Substitutions in a minibinder against a PadR-like transcriptional regulator

The target was a transcriptional regulator of the PadR-like family, from Ktedonobacterales.

Target sequence: MSHENDQTEQLGEQEAAHTGKKGGVSEARRSNPAYELFVLGELMQGPHHGYKLNEIINRILGPQRQLSWGTLYPLIKRLEQEGLITIFVEQQSEFAQEERRERGQPRRAYTITDAGRERFFELMHQPQGYAYHPELFAVQLSKFNLLTPQERLSVLERYRTYLETFRDHYRKGQLRVKLNPQLNEGERIFVLQLVDYNLHMLNAEIAWFERAIAEIERAE

Starting binder sequence: GMTPEERAQRKRELLVIIKKNVWQANDTESNLSKAVLQLDRMIDKAGGDGERKEQLRRAKAAKTRDSKATIARHLAIAARAAAEYKGL

This is the structural model for those sequences.
Amino acid sequence: MSHENDQTEQLGEQEAAHTGKKGGVSEARRSNPAYELFVLGELMQGPHHGYKLNEIINRILGPQRQLSWGTLYPLIKRLEQEGLITIFVEQQSEFAQEERRERGQPRRAYTITDAGRERFFELMHQPQGYAYHPELFAVQLSKFNLLTPQERLSVLERYRTYLETFRDHYRKGQLRVKLNPQLNEGERIFVLQLVDYNLHMLNAEIAWFERAIAEIERAE
Amino acid sequence: GMTPEERAQRKRELLVIIKKNVWQANDTESNLSKAVLQLDRMIDKAGGDGERKEQLRRAKAAKTRDSKATIARHLAIAARAAAEYKGL
């Protein structure tokens, strides 16, 4: 088992504290709507098997943020209990299972309800802290085909504004660090590198949003 | 030279000067960014009105020039104060 280092663990703990992890793991999962939005969003286009949902979300999340079935399945059960989704083959389960046992295991599929559709659009329009929940924006973007151009602009502009505020924070901090005579030069060098790293990432993200917004405005 | 007490007092004064002028430079830059955004949106909104666009571009250039001069003055004051601080 390889370990990154202690600084990686400290940064992870700081991010968890920002998400309100003091209330435990279940509160963090309930406060992260990206997984709920993903499940509802996939089911907007038709029924899906649970294992396929797990495969699809992991393509969106990427190799460093893989979601286990043990995390996704309780969410699916909760959505079913809340009436947002329902078992697609429930009427067939007893009869179809007898026939399928001759050929193989039955596959459980889910479909979205009207309440689930309403919840999906509610989640699509709620702004979340982009820096705290990059997973949410990735899922929102992957479902933009279900929004009007005006709705897409609203979501994109909210994220751009948030990122610009964050960039302004680091830009102001850069001058304070450069001109702070109480910092020794060894400290100053690496604090300025940290600020520069954050500004680099924020500038790249803002540029992407600016292009995405401009493309929608041109098509109108 | 300076007594230790006089040196400590001058250092405190210099930190106030540095902090104030860095704040003023940052505030001026933030106001410039807002003004540039507004002017760019007005230029886009002017469409094919070339005289209006030219007027707005001149206003943008003047605001940018004046703001950058103000920023440079504040940074120069802060930099001189920081250099003096480091020499004490």

All structures and outcomes here were predicted by computation, and none was measured.

Trial 1. Y85K replaced a tyrosine on the binder's second helix that rested against target Pro181 and Gln182. The predicted consequence was greatly weakened binding, and the starting design remained the baseline. The variant could not be placed reliably on the target. A flexible, charged lysine was probably a poor substitute for a flat ring against this loop.

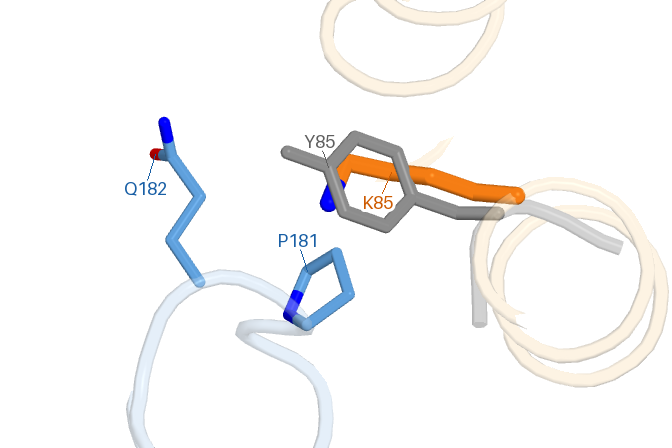
Y85K laid onto the baseline pose, with the old side chain gray, the new one orange, and target Pro181 and Gln182 blue. Only one of the repeated predictions is pictured each time, with dashes for its possible hydrogen bonds; the text counts only contacts that most of the models share.

Trial 2. I18D+A82F changed first-helix Ile18, which lay against target Leu179 and Pro181, and second-helix Ala82, which only grazed them. Where both substitutions were made, modelled affinity fell sharply, and neither was kept. No dependable binding geometry emerged. A charge against nonpolar residues or crowding by the larger ring could have been responsible, but the effects were not separated.

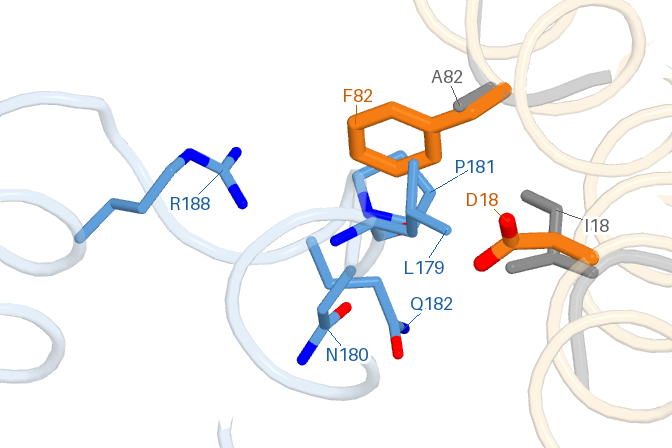
I18D+A82F laid onto the baseline pose, near target Leu179, Asn180, Pro181, Gln182 and Arg188.

Trial 3. L37Y+D44R altered two first-helix residues, neither in consistent contact with the target. In silico, the pair raised affinity, and the variant became the baseline. Tyr37 hydrogen-bonded to target Glu157 and lay against it, Arg160 and Glu210. Arg44 touched target Ala214 and formed a salt bridge with Glu217, which also paired with binder Arg41. The interface apparently extended onto a largely acidic patch, though neither substitution could be credited alone.

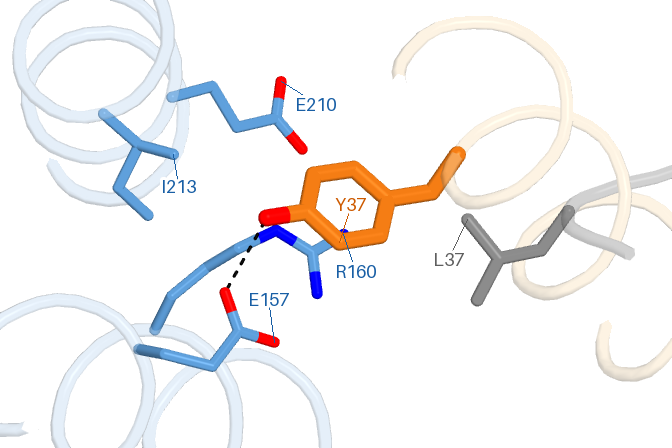
L37Y with target Glu157, Arg160, Glu210 and Ile213.

Trial 4. E29Y put an aromatic ring in place of first-helix Glu29, which leaned on target Arg171. The computed consequence was much weaker binding, so the baseline stood. The variant's position on the target was uncertain. Losing a negative charge beside the arginine, or adding bulk there, may have been the cause.

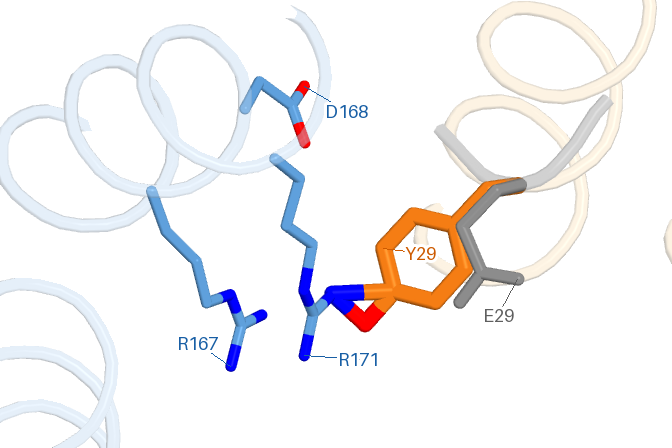
E29Y with target Arg167, Asp168 and Arg171.

Trial 5. K86R changed a second-helix lysine that touched target Pro181, formed a salt bridge with Glu185 and sat near the like charge of Arg188. With this substitution, predicted affinity was roughly preserved, and Lys86 was retained. Arg86 only brushed Pro181 and lacked the salt bridge, which suggested that this particular pairing was not essential.

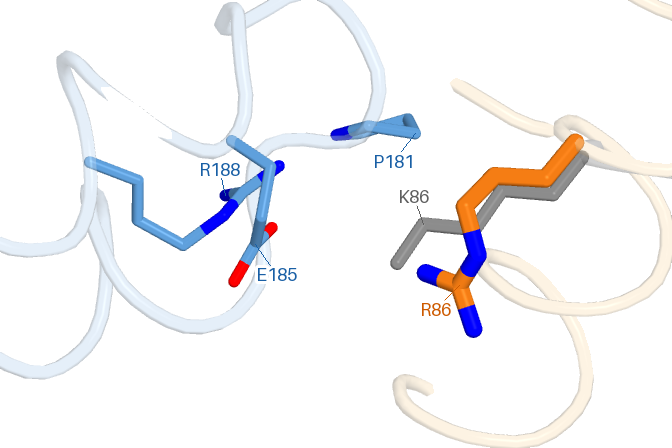
K86R with target Pro181, Glu185 and Arg188.

Trial 6. E29R reversed the charge of the binder glutamate lying against target Arg171. In silico, it lowered affinity steeply and was dropped. No trustworthy complex was obtained. Repulsion between the arginines was plausible, but since neutral tyrosine had also fared badly, loss of the glutamate's charge or fit better covered both results.

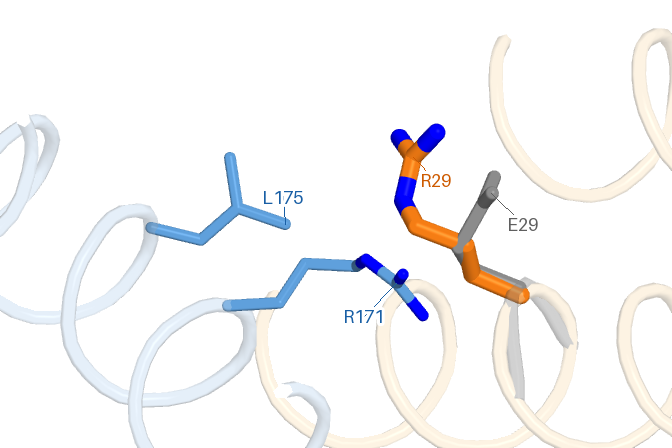
E29R laid onto the baseline pose, near target Arg171 and Leu175.

Trial 7. K86E put an acid in place of the binder lysine that paired with target Glu185, beside Pro181 and Arg188. The predicted consequence was far weaker binding, and the baseline was unchanged. The variant had no reliable placement. Repulsion from Glu185 may have outweighed any attraction to Arg188, consistent with positively charged arginine having been tolerated here.

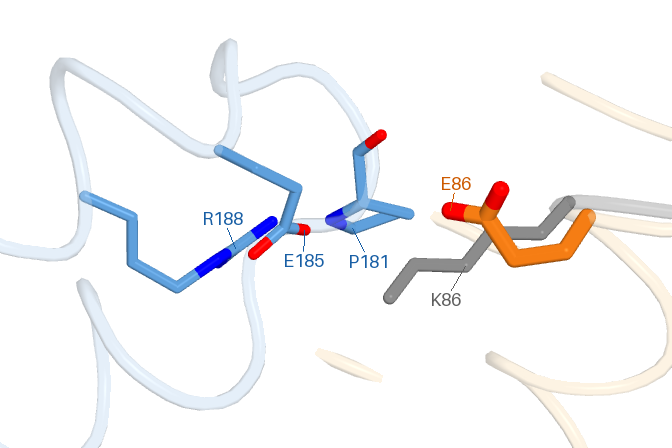
K86E laid onto the baseline pose, near target Pro181, Glu185 and Arg188.

Trial 8. Y37R replaced the tyrosine that hydrogen-bonded to target Glu157 and rested on Arg160 and Glu210. Where it was made, modelled affinity fell, so Tyr37 stayed. Arg37 formed a salt bridge with target Glu164 but came close to positively charged Arg167. Binder Arg41 lost its bridge to target Glu217, and binder Arg44 left target Ala214. The new ion pair apparently did not compensate for the ring's packing and these neighbouring contacts.

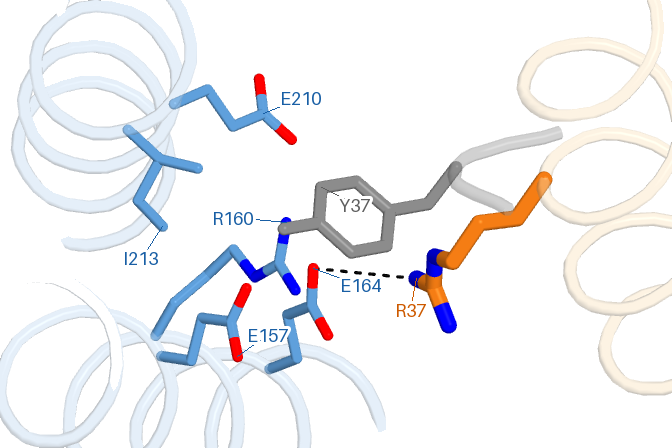
Y37R with target Glu157, Arg160, Glu164, Glu210 and Ile213.

Trial 9. W23D exchanged a first-helix tryptophan with no lasting target contact for a small acid. In silico, it raised affinity, and it was carried into the baseline. Asp23 formed a salt bridge with target Arg176. The gain probably came from giving an unengaged position a charge complementary to this basic part of the target helix.

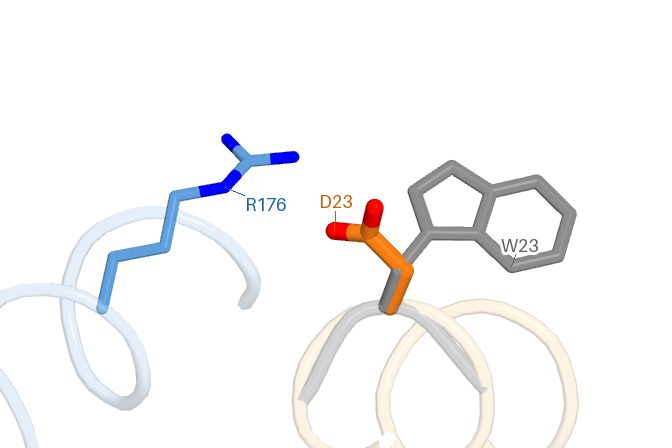
W23D with target Arg176.

Trial 10. Y37I placed a branched aliphatic side chain where the binder tyrosine met target Glu157, Arg160 and Glu210. The computed consequence was a large loss of binding strength, and the substitution was discarded. Ile37 touched target Glu164 instead. Binder Glu29 regained contact with target Arg171, but binder Arg41 and Arg44 again parted from target Glu217 and Ala214, respectively. Like arginine, isoleucine seemed unable to replace a hydroxyl-bearing ring in holding this end of the helix in place.

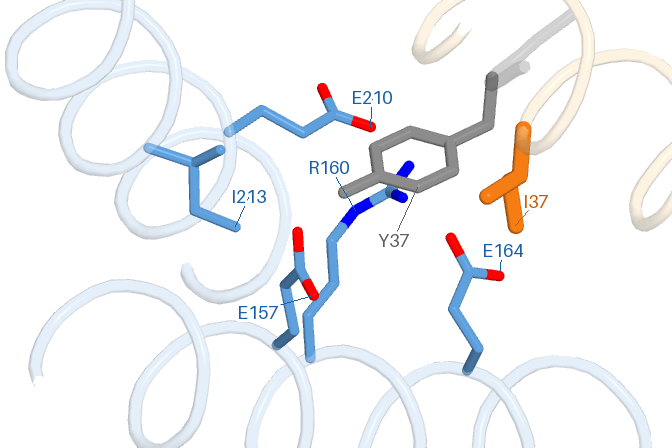
Y37I with target Glu157, Arg160, Glu164, Glu210 and Ile213.

Trial 11. D27E lengthened a first-helix acid that had only marginal contact with target Lys172. With this change, predicted affinity stayed about the same, and the baseline kept Asp27. Glu27 made no persistent contact with the target, so the position probably contributed little with either acid.

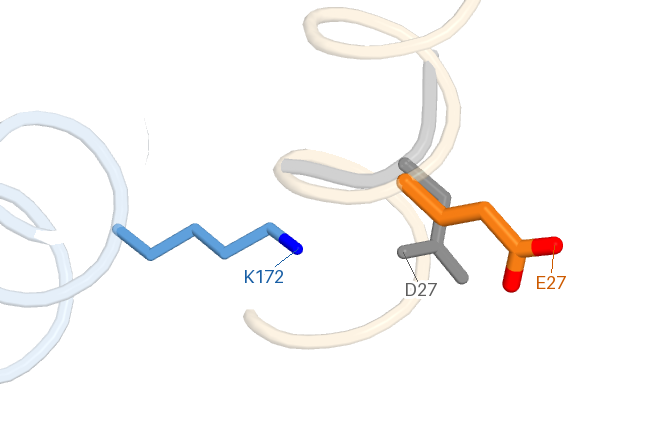
D27E with target Lys172.

Trial 12. N26R replaced a first-helix asparagine that hydrogen-bonded to the backbone of target Lys172 and nestled against Lys172 and Leu175. In silico, it lowered affinity greatly and was not kept. Arg26 still touched Lys172, bringing like charges together, but lacked the hydrogen bond and the Leu175 contact. Repulsion probably compounded the loss of a closely fitted polar interaction.

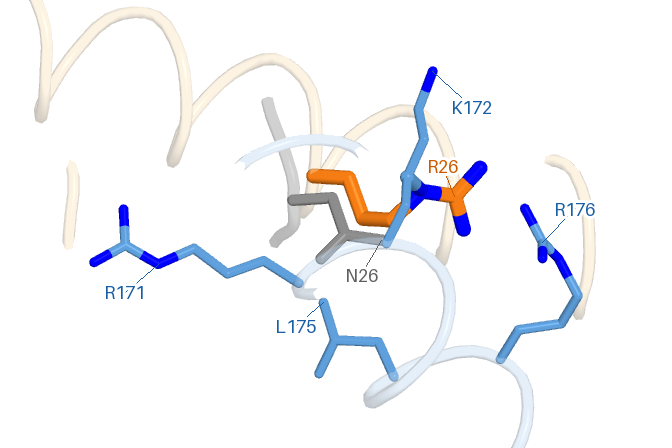
N26R with target Arg171, Lys172, Leu175 and Arg176.

Trial 13. N26D+K86L changed both the asparagine bonded to the backbone of target Lys172 and the lysine that, in this baseline, touched target Pro181 near Arg188. The predicted consequence was much weaker binding, and the baseline held. The complex could not be modelled with confidence. Aspartate's charged side chain could not have donated asparagine's hydrogen bond, and leucine removed a positive charge, so either substitution may have been responsible.

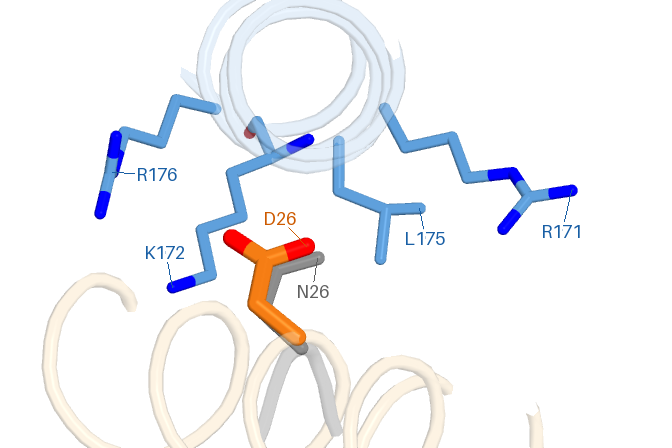
N26D laid onto the baseline pose, near target Arg171, Lys172, Leu175 and Arg176.

Trial 14. L75V shortened a second-helix side chain that sat against target Leu175. Where it was made, modelled affinity climbed, and the variant became the baseline. Val75 touched the same leucine, so the contacts did not explain the gain. The smaller nonpolar side chain may simply have fitted more easily.

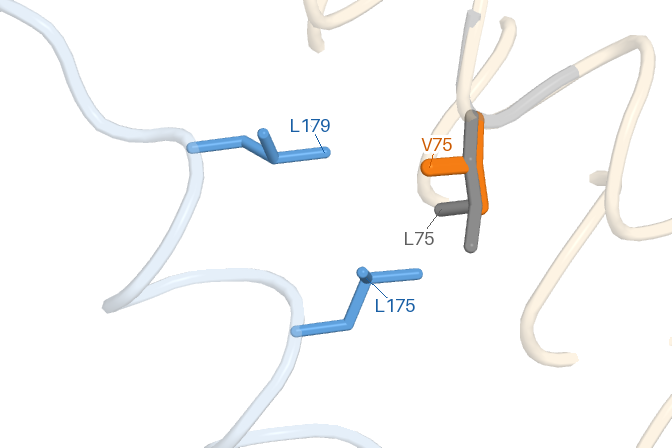
L75V with target Leu175 and Leu179.

Trial 15. N26L put a nonpolar residue of similar size in place of the asparagine that touched target Leu175 and bonded to the Lys172 backbone. In silico, affinity dropped sharply, and Asn26 was retained. Leu26 still lay against both residues, without the hydrogen bond. Binder Val22 lost contact with target Arg176, and binder Ser30 lost its hydrogen bond to target Asp168. Binder Glu29 gained a salt bridge to target Arg171, and binder Tyr37 a hydrogen bond to target Arg160. Packing alone seemed insufficient at position 26, even with those additions.

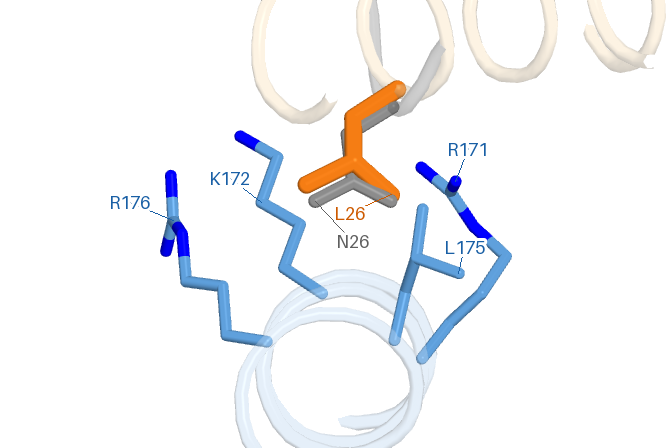
N26L with target Arg171, Lys172, Leu175 and Arg176.

Trial 16. N26H introduced a polar ring at the same site, against target Lys172 and Leu175. The computed consequence was weakened binding, leaving the baseline as it was. His26 touched target Asp168 and Lys172 but made no backbone hydrogen bond. Binder Asp23 and Glu29 gained salt bridges to target Lys172 and Arg171, respectively, and binder Ile18 met target Leu179. However, binder Val22 lost target Arg176, and binder Val75 lost target Leu175. The new contacts may have softened the cost of the missing hydrogen bond.

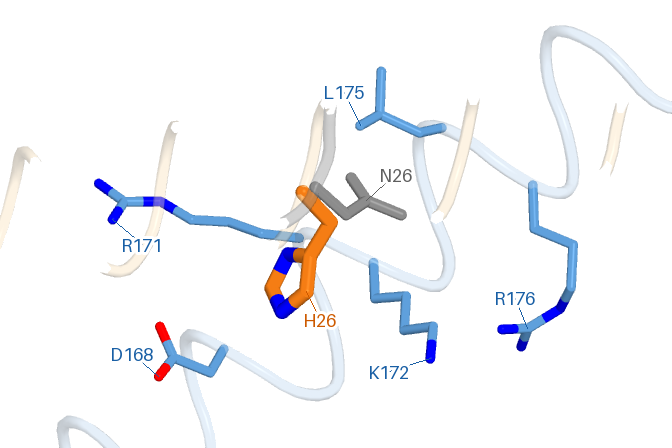
N26H with target Asp168, Arg171, Lys172, Leu175 and Arg176.

The best design in the series was that of trial 14, carrying W23D+L37Y+D44R+L75V. It was predicted to bind far better than the start, and its interface was modelled with confidence.

Final binder sequence: GMTPEERAQRKRELLVIIKKNVDQANDTESNLSKAVYQLDRMIRKAGGDGERKEQLRRAKAAKTRDSKATIARHVAIAARAAAEYKGL

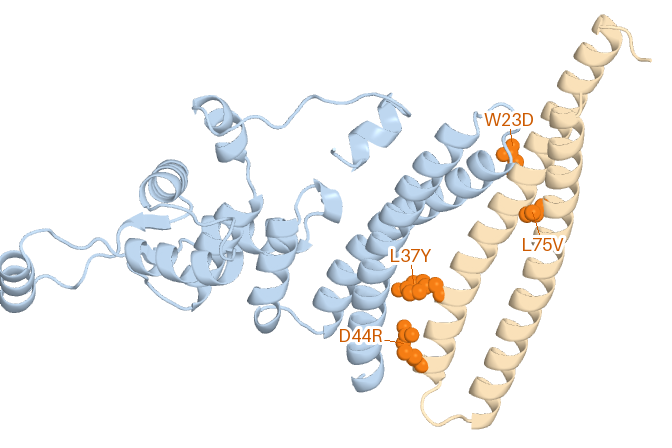
The whole final complex, with the target pale blue, the binder pale orange and the side chains that differ from the start as orange spheres.

Against this target, the predictions favored a binder whose first helix matched the changing charge of the target's surface. At its centre they favored Asn26, a small amide able to hydrogen-bond to the backbone of target Lys172, flanked by the acids Asp23 and Glu29 facing target Arg176 and Arg171. Binder Ser30 and Ser33, which were not varied, added hydrogen bonds to target Asp168 and Glu164. Farther along, the favored arrangement had the ring of Tyr37 on target Arg160 and Glu210, with binder Arg41 and Arg44 supplying positive charge to the patch formed by target Glu157 and Glu217.

Around target Leu175, Leu179 and the Pro181 loop, the best design used nonpolar and aromatic side chains: Leu15, Ile18, Val22, Val75 and Tyr85. The predictions favored valine over leucine at binder position 75, and accepted lysine or arginine at 86 and either acid at 27. They disfavored every tested replacement of Asn26, Glu29 and Tyr37, along with lysine at 85, glutamate at 86 and the combination I18D+A82F. A new salt bridge was favored where it added to the existing contacts, but not where it came at the expense of the Tyr37 ring or the Asn26 hydrogen bond.